The target was a bacterial putative ATP-dependent zinc protease domain-containing protein, possibly a single domain of it: MTSLDIIGRAEKVTFPSLRIRKVPAKIDTGADASSIWCSKSRIIKGELRCVLFGPASEHYSGDIVIFKKRDFDLTRVANSFGHKQLRYKVKIPMEVKGRTINATFTLTDRSTKLYPVLIGRSTLQGKFLVDVRRGSPLHEVESARRKRLKFEMKRIKKELKS

The starting nanobody, numbered sequentially along its chain, was: QVQLQESGGGLVQAGGSLRLSCKASGITVSGYAMTWYRQAPGKERELVALIQRSGRINTVDSVKGRFTISRDNVQNTVYLEMNNLKPEDTAVYYCNAVDGETFDDYWGQGTQVTVSS

The predicted pose of the binder on its target:
């Protein structure tokens, strides 16, 4: 039996097939399923077409990602109030802590969350032990993004008054 | 309305080269995912090369190193440069644009490429 690798409370993950690197991810043993920020999704001709992240994210490109029928499905997830809702789930190869995992993510609007990616128990199980003392907070990156948004909001509000 | 007009196809001997053009109107090509597909007789349409809104490029393995997709935002045109052509490259080549807002496809009429031995 191989030993489980150690993972912190937050990690940076990479999606090689999408050429998206060093995305901040929250490691959440309280969540069953993993999720990824998706700003748009629609089924066209039996394929799921989506745009990952949103314009305010440094990881946003506007690229259109297409999942074939075998690589997506519907799932029921509970929100933070316990209500069930339907979401798409997609399979995406992910690199984290030197491992490549073919992980399943629900597509979710995470525009108001600090972490654009959440890693739940279904991805962690059998692979990682979570050491909550580890994992650097990503406050510098998020603080810089928030400062730019705040500055832009001031500019827009000034233009609306004039 | 979106219109895509392919040109540059024709008959060429094996080992030869062609450049296909897809002139767009009604859209700005930099705002769309632009794809070249091909369809050989009796076969399903297959993706050949894609250029994303970001400029990121994907090509299928069977043409990697031989075909190059590119985009000219000033001319509003997408190209497929095809080198070292083989008889199995014989097909109708189609330009496709995927709308970033609706995800709907727009297609050109196609241009015939025939590679003789």
């Amino acid at each position: 039996m191989t030993s489980l690798d150690i993972i912190g409370r937050a990690e940076k993950v990479t999606f090689p097939s999408l050429r998206i690197r060093k995305v901040p991810a929250k490691i959440d043993t309280g969540a069953d399923a993993s999720s990824i920020w998706c700003s748009k999704s629609r089924i066209i001709k039996g394929e799921l077409r989506c745009v990952l992240f949103g314009p305010a994210s440094e990881h946003y490109s506007g690229d259109i990602v297409i999942f074939k029928k075998r690589d997506f499905d519907l799932t029921r997830v509970a929100n933070s109030f316990g209500h069930k809702q339907l979401r798409y789930k997609v399979k995406i190869p992910m690199e984290v802590k030197g491992r490549t995992i073919n992980a399943t993510f629900t597509l979710t609007d995470r525009s108001t969350k600090l972490y654009p990616v959440l890693i739940g128990r279904s991805t962690l199980q059998g692979k990682f032990l979570v050491d909550v003392r580890r994992g650097s907070p990503l406050h510098e990156v998020e603080s810089a993004r928030r400062k730019r948004l705040k500055f832009e909001m001031k500019r827009i509000k000034k233009e609306l008054k004039s | 309305q979106v219109q895509l007009q392919e040109s540059g196809g024709g008959l060429v001997q094996a080992g030869g080269s062609l450049r296909l053009s897809c002139k767009a109107s009604g859209i700005t090509v930099s705002g769309y995912a632009m794809t070249w597909y091909r369809q050989a007789p009796g076969k399903e349409r297959e993706l050949v090369a894609l250029i994303q809104r970001s400029g990121r490029i994907n090509t299928v393995d069977s043409v990697k190193g031989r075909f190059t997709i590119s985009r000219d935002n000033v001319q509003n045109t997408v190209y497929l440069e095809m080198n070292n052509l083989k008889p199995e490259d014989t097909a109708v080549y189609y330009c496709n644009a995927v709308d970033g807002e609706t995800f709907d496809d727009y297609w050109g009429q196609g241009t015939q490429v025939t590679v003789s031995s």

All structures and binding outcomes here were model predictions, which experiments might not bear out.

The first mutant was R53E+D104N+D105N. Binder Arg53 had hydrogen-bonded to the backbone of target Gly62, while in CDR3 Asp104 had formed a salt bridge with target Arg42, and Asp105 with Lys45 and Arg49. With these replacements made, the running best, still the starting design, was predicted to be much the better binder. The mutant had no reliable pose, perhaps because two negative charges had been removed opposite a basic patch.

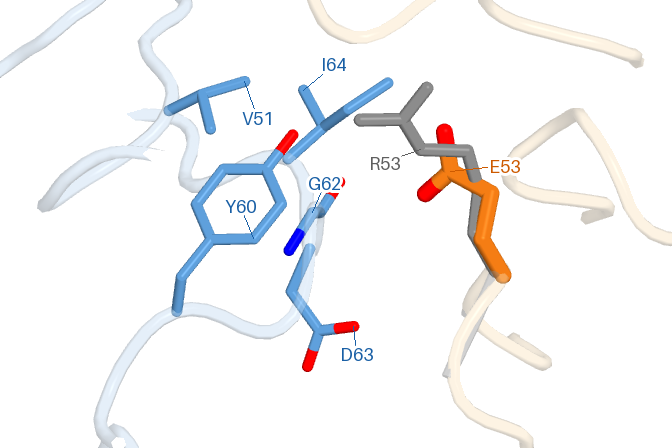
R53E overlaid on the earlier pose near target Gly62 and Asp63, with the old side chain gray, the new one orange and target residues blue. Here and below, any dashes link polar atoms that lie close in one sampled model; the discussion ignores those that don't recur across predictions.

In I57A+F103K, binder Ile57 had made a backbone hydrogen bond to target Arg19, and Phe103 in CDR3 had lain against target Lys40, Ser41, Arg42, Arg49, Cys50, Val51 and Ile64. Predicted binding deteriorated sharply versus the running best. No dependable complex emerged. Lysine plausibly suited this site poorly, bringing positive charge among basic side chains, though its effect was not isolated.

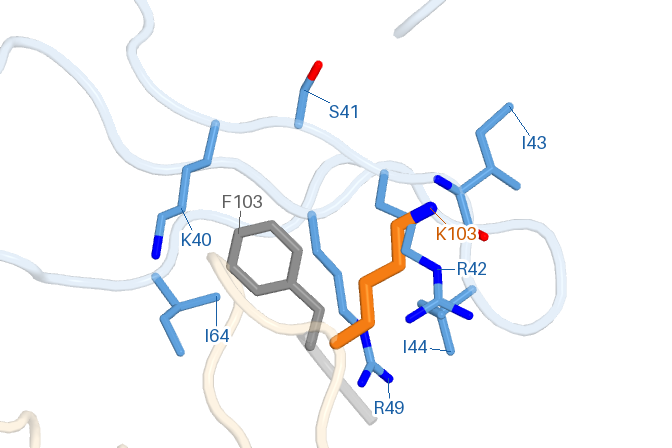
F103K overlaid on the earlier pose near target Lys40, Arg42 and Arg49.

D99L+F103Q+D105Q changed CDR3 alone. Asp99 had only grazed target Ile64, whereas Phe103 had supplied broad packing and Asp105 the salt bridges to target Lys45 and Arg49. Grafting these onto the running best greatly loosened its predicted grip. The mutant could not be placed with confidence, possibly because glutamine offered neither the ring's nonpolar surface nor the aspartate's charge.

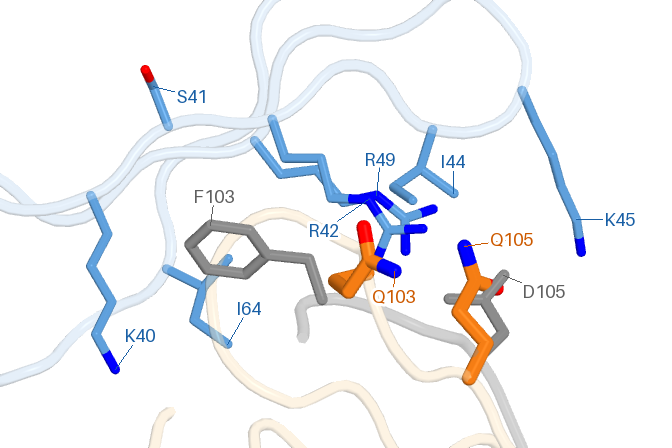
F103Q+D105Q overlaid on the earlier pose near target Arg42, Lys45 and Arg49.

I57Q+D105E replaced the isoleucine whose backbone bonded to target Arg19 and lengthened the acid paired with target Lys45 and Arg49. The running best was predicted to remain the better binder. Gln57 kept the backbone bond, but Glu105 rested on target Ile44 without either salt bridge. Despite gains elsewhere, binder Phe103 also lost its backbone bond to target Arg49 and its contact with Ile64, suggesting that the longer acid shifted the loop.

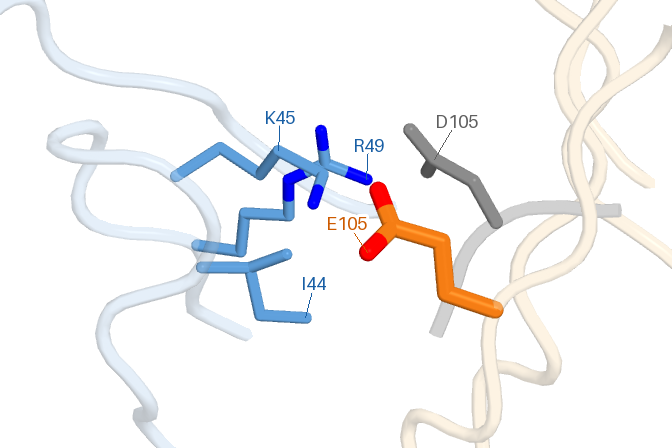
D105E beside target Ile44, Lys45 and Arg49.

R53S+F103I exchanged the arginine bonded to target Gly62 and the ring lying between target Arg42, Arg49 and their neighbors. Computed binding fell far below that of the running best. No trustworthy pose was found. Isoleucine is nonpolar but branches near the backbone, so hydrophobicity without a suitable shape may have been insufficient, although R53S could also have contributed.

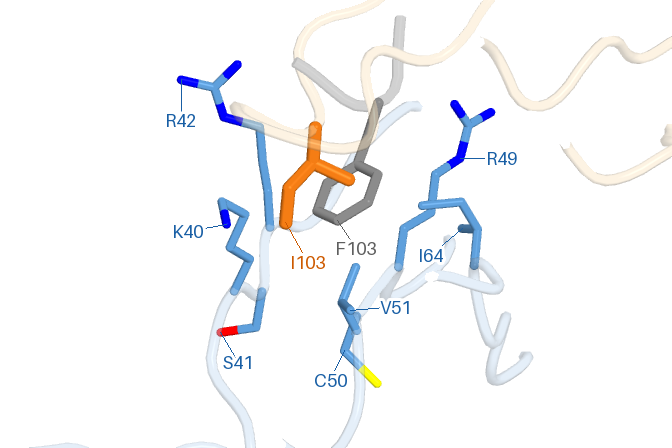
F103I among target Lys40, Arg42, Arg49 and Val51.

In V98H+E101D+F103M, binder Val98 had touched target Ile64, Glu101 had formed a salt bridge with target Lys40, and Phe103 had covered the adjoining strands. Grafting the set onto the running best improved its predicted grip, and it was carried forward. His98 retained the Ile64 contact and added packing and a hydrogen bond to target Arg49. Asp101 bonded to target Lys40 through its backbone. Met103 lay against target Lys40, Ser41, Arg42 and Arg49, with a backbone bond to Arg42. Binder Tyr37 also gained a hydrogen bond to target Arg49, while binder Asp105 lost its salt bridge there. Flexible, unbranched methionine may have fitted along the basic side chains' aliphatic stems while histidine secured Arg49, but no replacement could be credited alone.

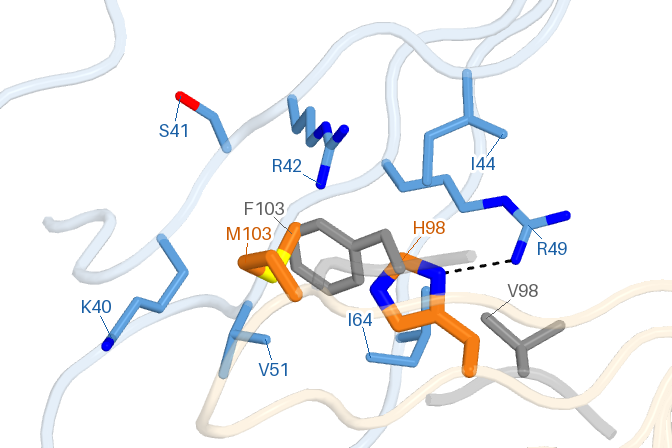
V98H+F103M with target Lys40, Arg42, Arg49 and Ile64.

R56E+H98Q altered binder Arg56, which had paired with target Asp63 while lying against the like-charged Arg19, and His98, which had contacted target Arg49 and Ile64. Modelled binding deteriorated versus the running best. Glu56 formed a salt bridge with Arg19 instead of Asp63, and Gln98 kept Arg49 but lost Ile64. Relieving the repulsion apparently did not repay those losses.

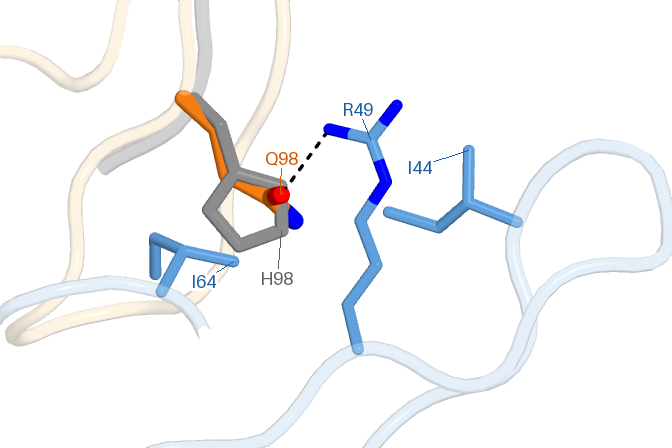
H98Q near target Ile44, Arg49 and Ile64.

G100P+D104S involved lightly engaged CDR3 residues: Gly100 had skimmed target Lys40, Val51 and Ile64, and Asp104 no longer had a steady partner. Adding the pair tightened the predicted grip, giving a new running best. Pro100 made only faint contacts, Ser104 brushed target Arg42, and binder Leu50 now packed against target Ile64. These contacts explained little, although proline may have stiffened the loop in a useful conformation.

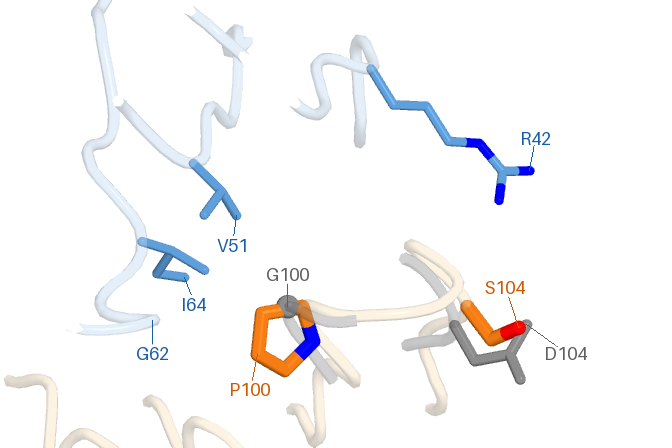
G100P+D104S near target Arg42, Val51, Gly62 and Ile64.

S54K replaced a CDR2 serine that had hydrogen-bonded to target Asp63. The mutant was predicted to roughly match the running best, which was retained. Lys54 lost that bond and scarcely reached target Ser61, suggesting that the bond contributed little.

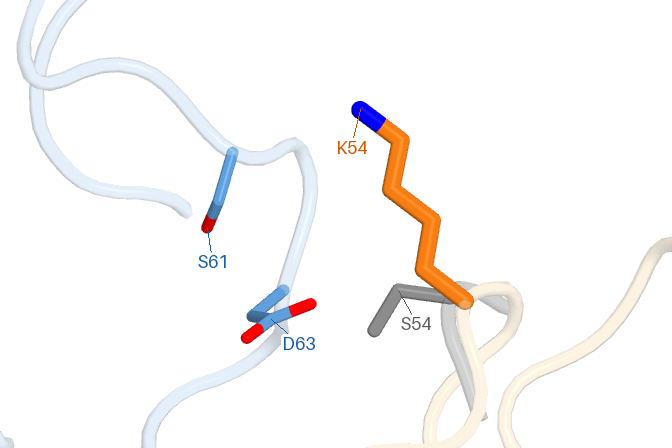
S54K beside target Ser61 and Asp63.

In L50S+D101N, binder Leu50 had rested on target Ile64, and the Asp101 backbone had bonded to target Lys40. Predicted binding deteriorated greatly versus the running best. The mutant's placement was uncertain. Serine probably gave up nonpolar cover of Ile64, and asparagine removed a negative charge from a loop facing basic residues; either could have mattered.

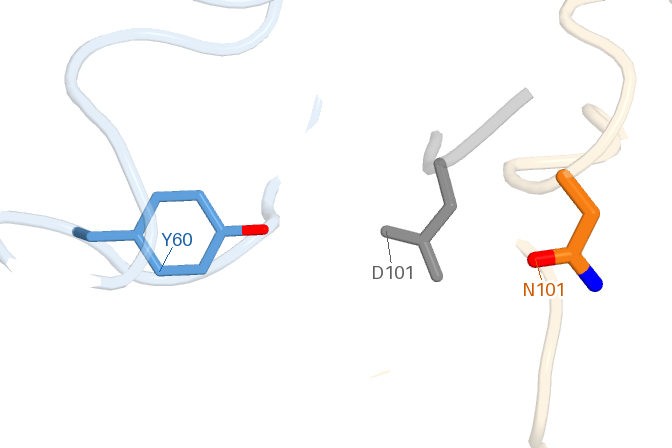
D101N overlaid on the earlier pose, with target Tyr60.

Q52F+P100F put aromatic rings in place of binder Gln52, which had contacted target Asp63 and hydrogen-bonded to the Ile64 backbone, and Pro100, which had lightly touched the same area. Grafting them onto the running best severely weakened its computed grip. No convincing pose remained. Phenylalanine could not reproduce glutamine's side-chain hydrogen bond, and either ring may have crowded the interface.

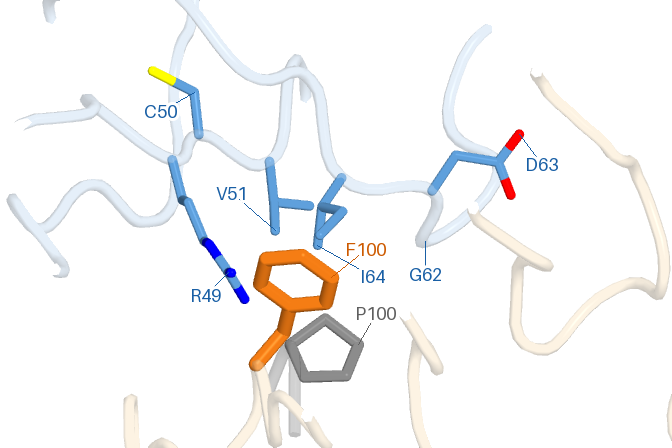
P100F overlaid on the earlier pose near target Val51, Gly62 and Ile64.

T35P replaced a CDR1 threonine that had made no lasting target contact. The running best was predicted to be outperformed, and this mutant took its place. Pro35 only grazed target Arg49, so contacts did not explain the gain; an indirect effect on the binder's shape was possible.

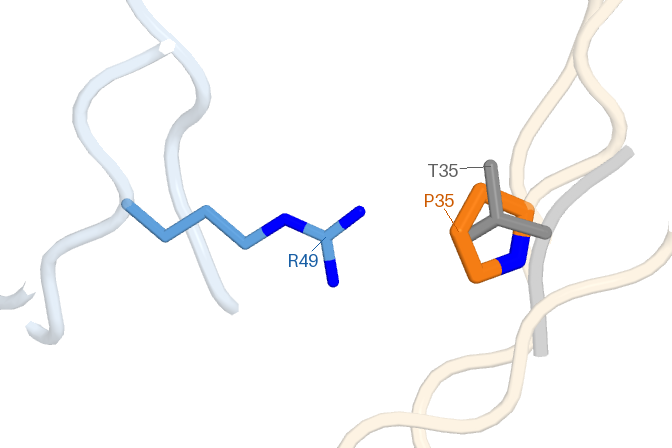
T35P near target Arg49.

In R56F+M103Y, binder Arg56 had engaged target Asp63 and Arg19, and Met103 had lain along target Lys40, Ser41, Arg42 and Arg49. Expected binding declined versus the running best. Phe56 kept only the packing against Arg19, and neighboring Ile57 lost its backbone bond to that residue. Tyr103 hydrogen-bonded to the backbone of target Ser41 but gave up the Arg49 contact and the backbone bond to Arg42. Losses at either site could have been responsible.

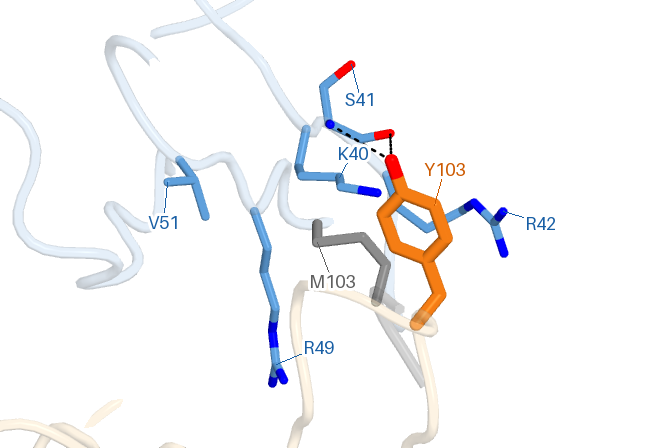
M103Y among target Lys40, Ser41, Arg42 and Arg49.

N96Y+D101E+D105Y changed binder Asn96, which had hydrogen-bonded to target Arg49, Asp101, whose backbone had bonded to target Lys40, and Asp105, by then resting on target Ile44. Grafting these onto the running best loosened its modelled grip considerably. Tyr96 traded the Arg49 bond for packing against target Lys45, Glu101 kept the backbone bond, and Tyr105 touched target Arg42 and Ile44. Binder Leu50 lost contact with target Ile64. Aromatic bulk seemed a poor substitute for small polar groups beside the basic patch.

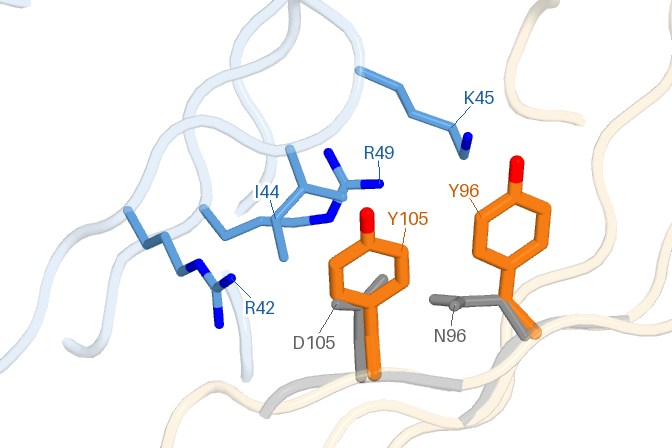
N96Y+D105Y near target Arg42, Ile44, Lys45 and Arg49.

S54Y again replaced the serine bonded to target Asp63. The running best was predicted to be about equalled and was kept. Tyr54 merely brushed target Ser61, while binder Pro100 settled against target Ile64. As with lysine, the serine's hydrogen bond appeared dispensable.

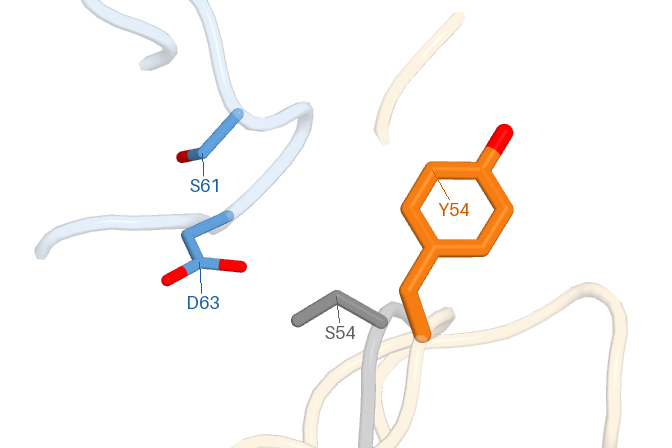
S54Y beside target Ser61 and Asp63.

The overall best design carried T35P+V98H+G100P+E101D+F103M+D104S. It had a confidently modelled interface and was predicted to bind far better than the starting nanobody.

Its sequence was: QVQLQESGGGLVQAGGSLRLSCKASGITVSGYAMPWYRQAPGKERELVALIQRSGRINTVDSVKGRFTISRDNVQNTVYLEMNNLKPEDTAVYYCNAHDPDTMSDYWGQGTQVTVSS

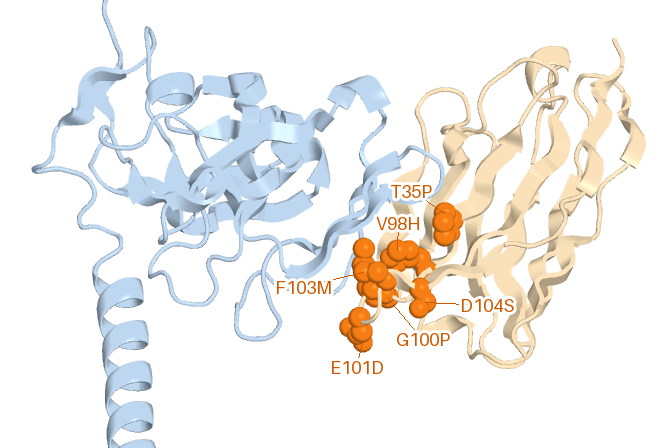
The final complex, with the target pale blue, the binder pale orange and side chains differing from the start as orange spheres.

Overall, the predictions favored a binder that met the target's basic strands with both packing and hydrogen bonds. This meant flexible, nonpolar Met103 along target Lys40 to Arg42, polar Tyr37, Asn96 and His98 around target Arg49, and short acids at binder positions 101 and 105. Target Ile64 was covered by binder Ala33, Leu50 and His98, with Gln52 bonding to its backbone, while binder Arg56 and Ile57 held the region of target Asp63 and Arg19. Proline was favored at binder position 35 and, together with Ser104, at 100, and position 54 tolerated larger residues.

The predictions disfavored mutants with lysine, glutamine, isoleucine or tyrosine at binder position 103, aromatic rings at 52, 96 or 100, serine at 50 with asparagine at 101, or replacements of Arg56 or Asp105. Because only positions 35 and 54 were changed alone, the other preferences remained inferences from combined replacements.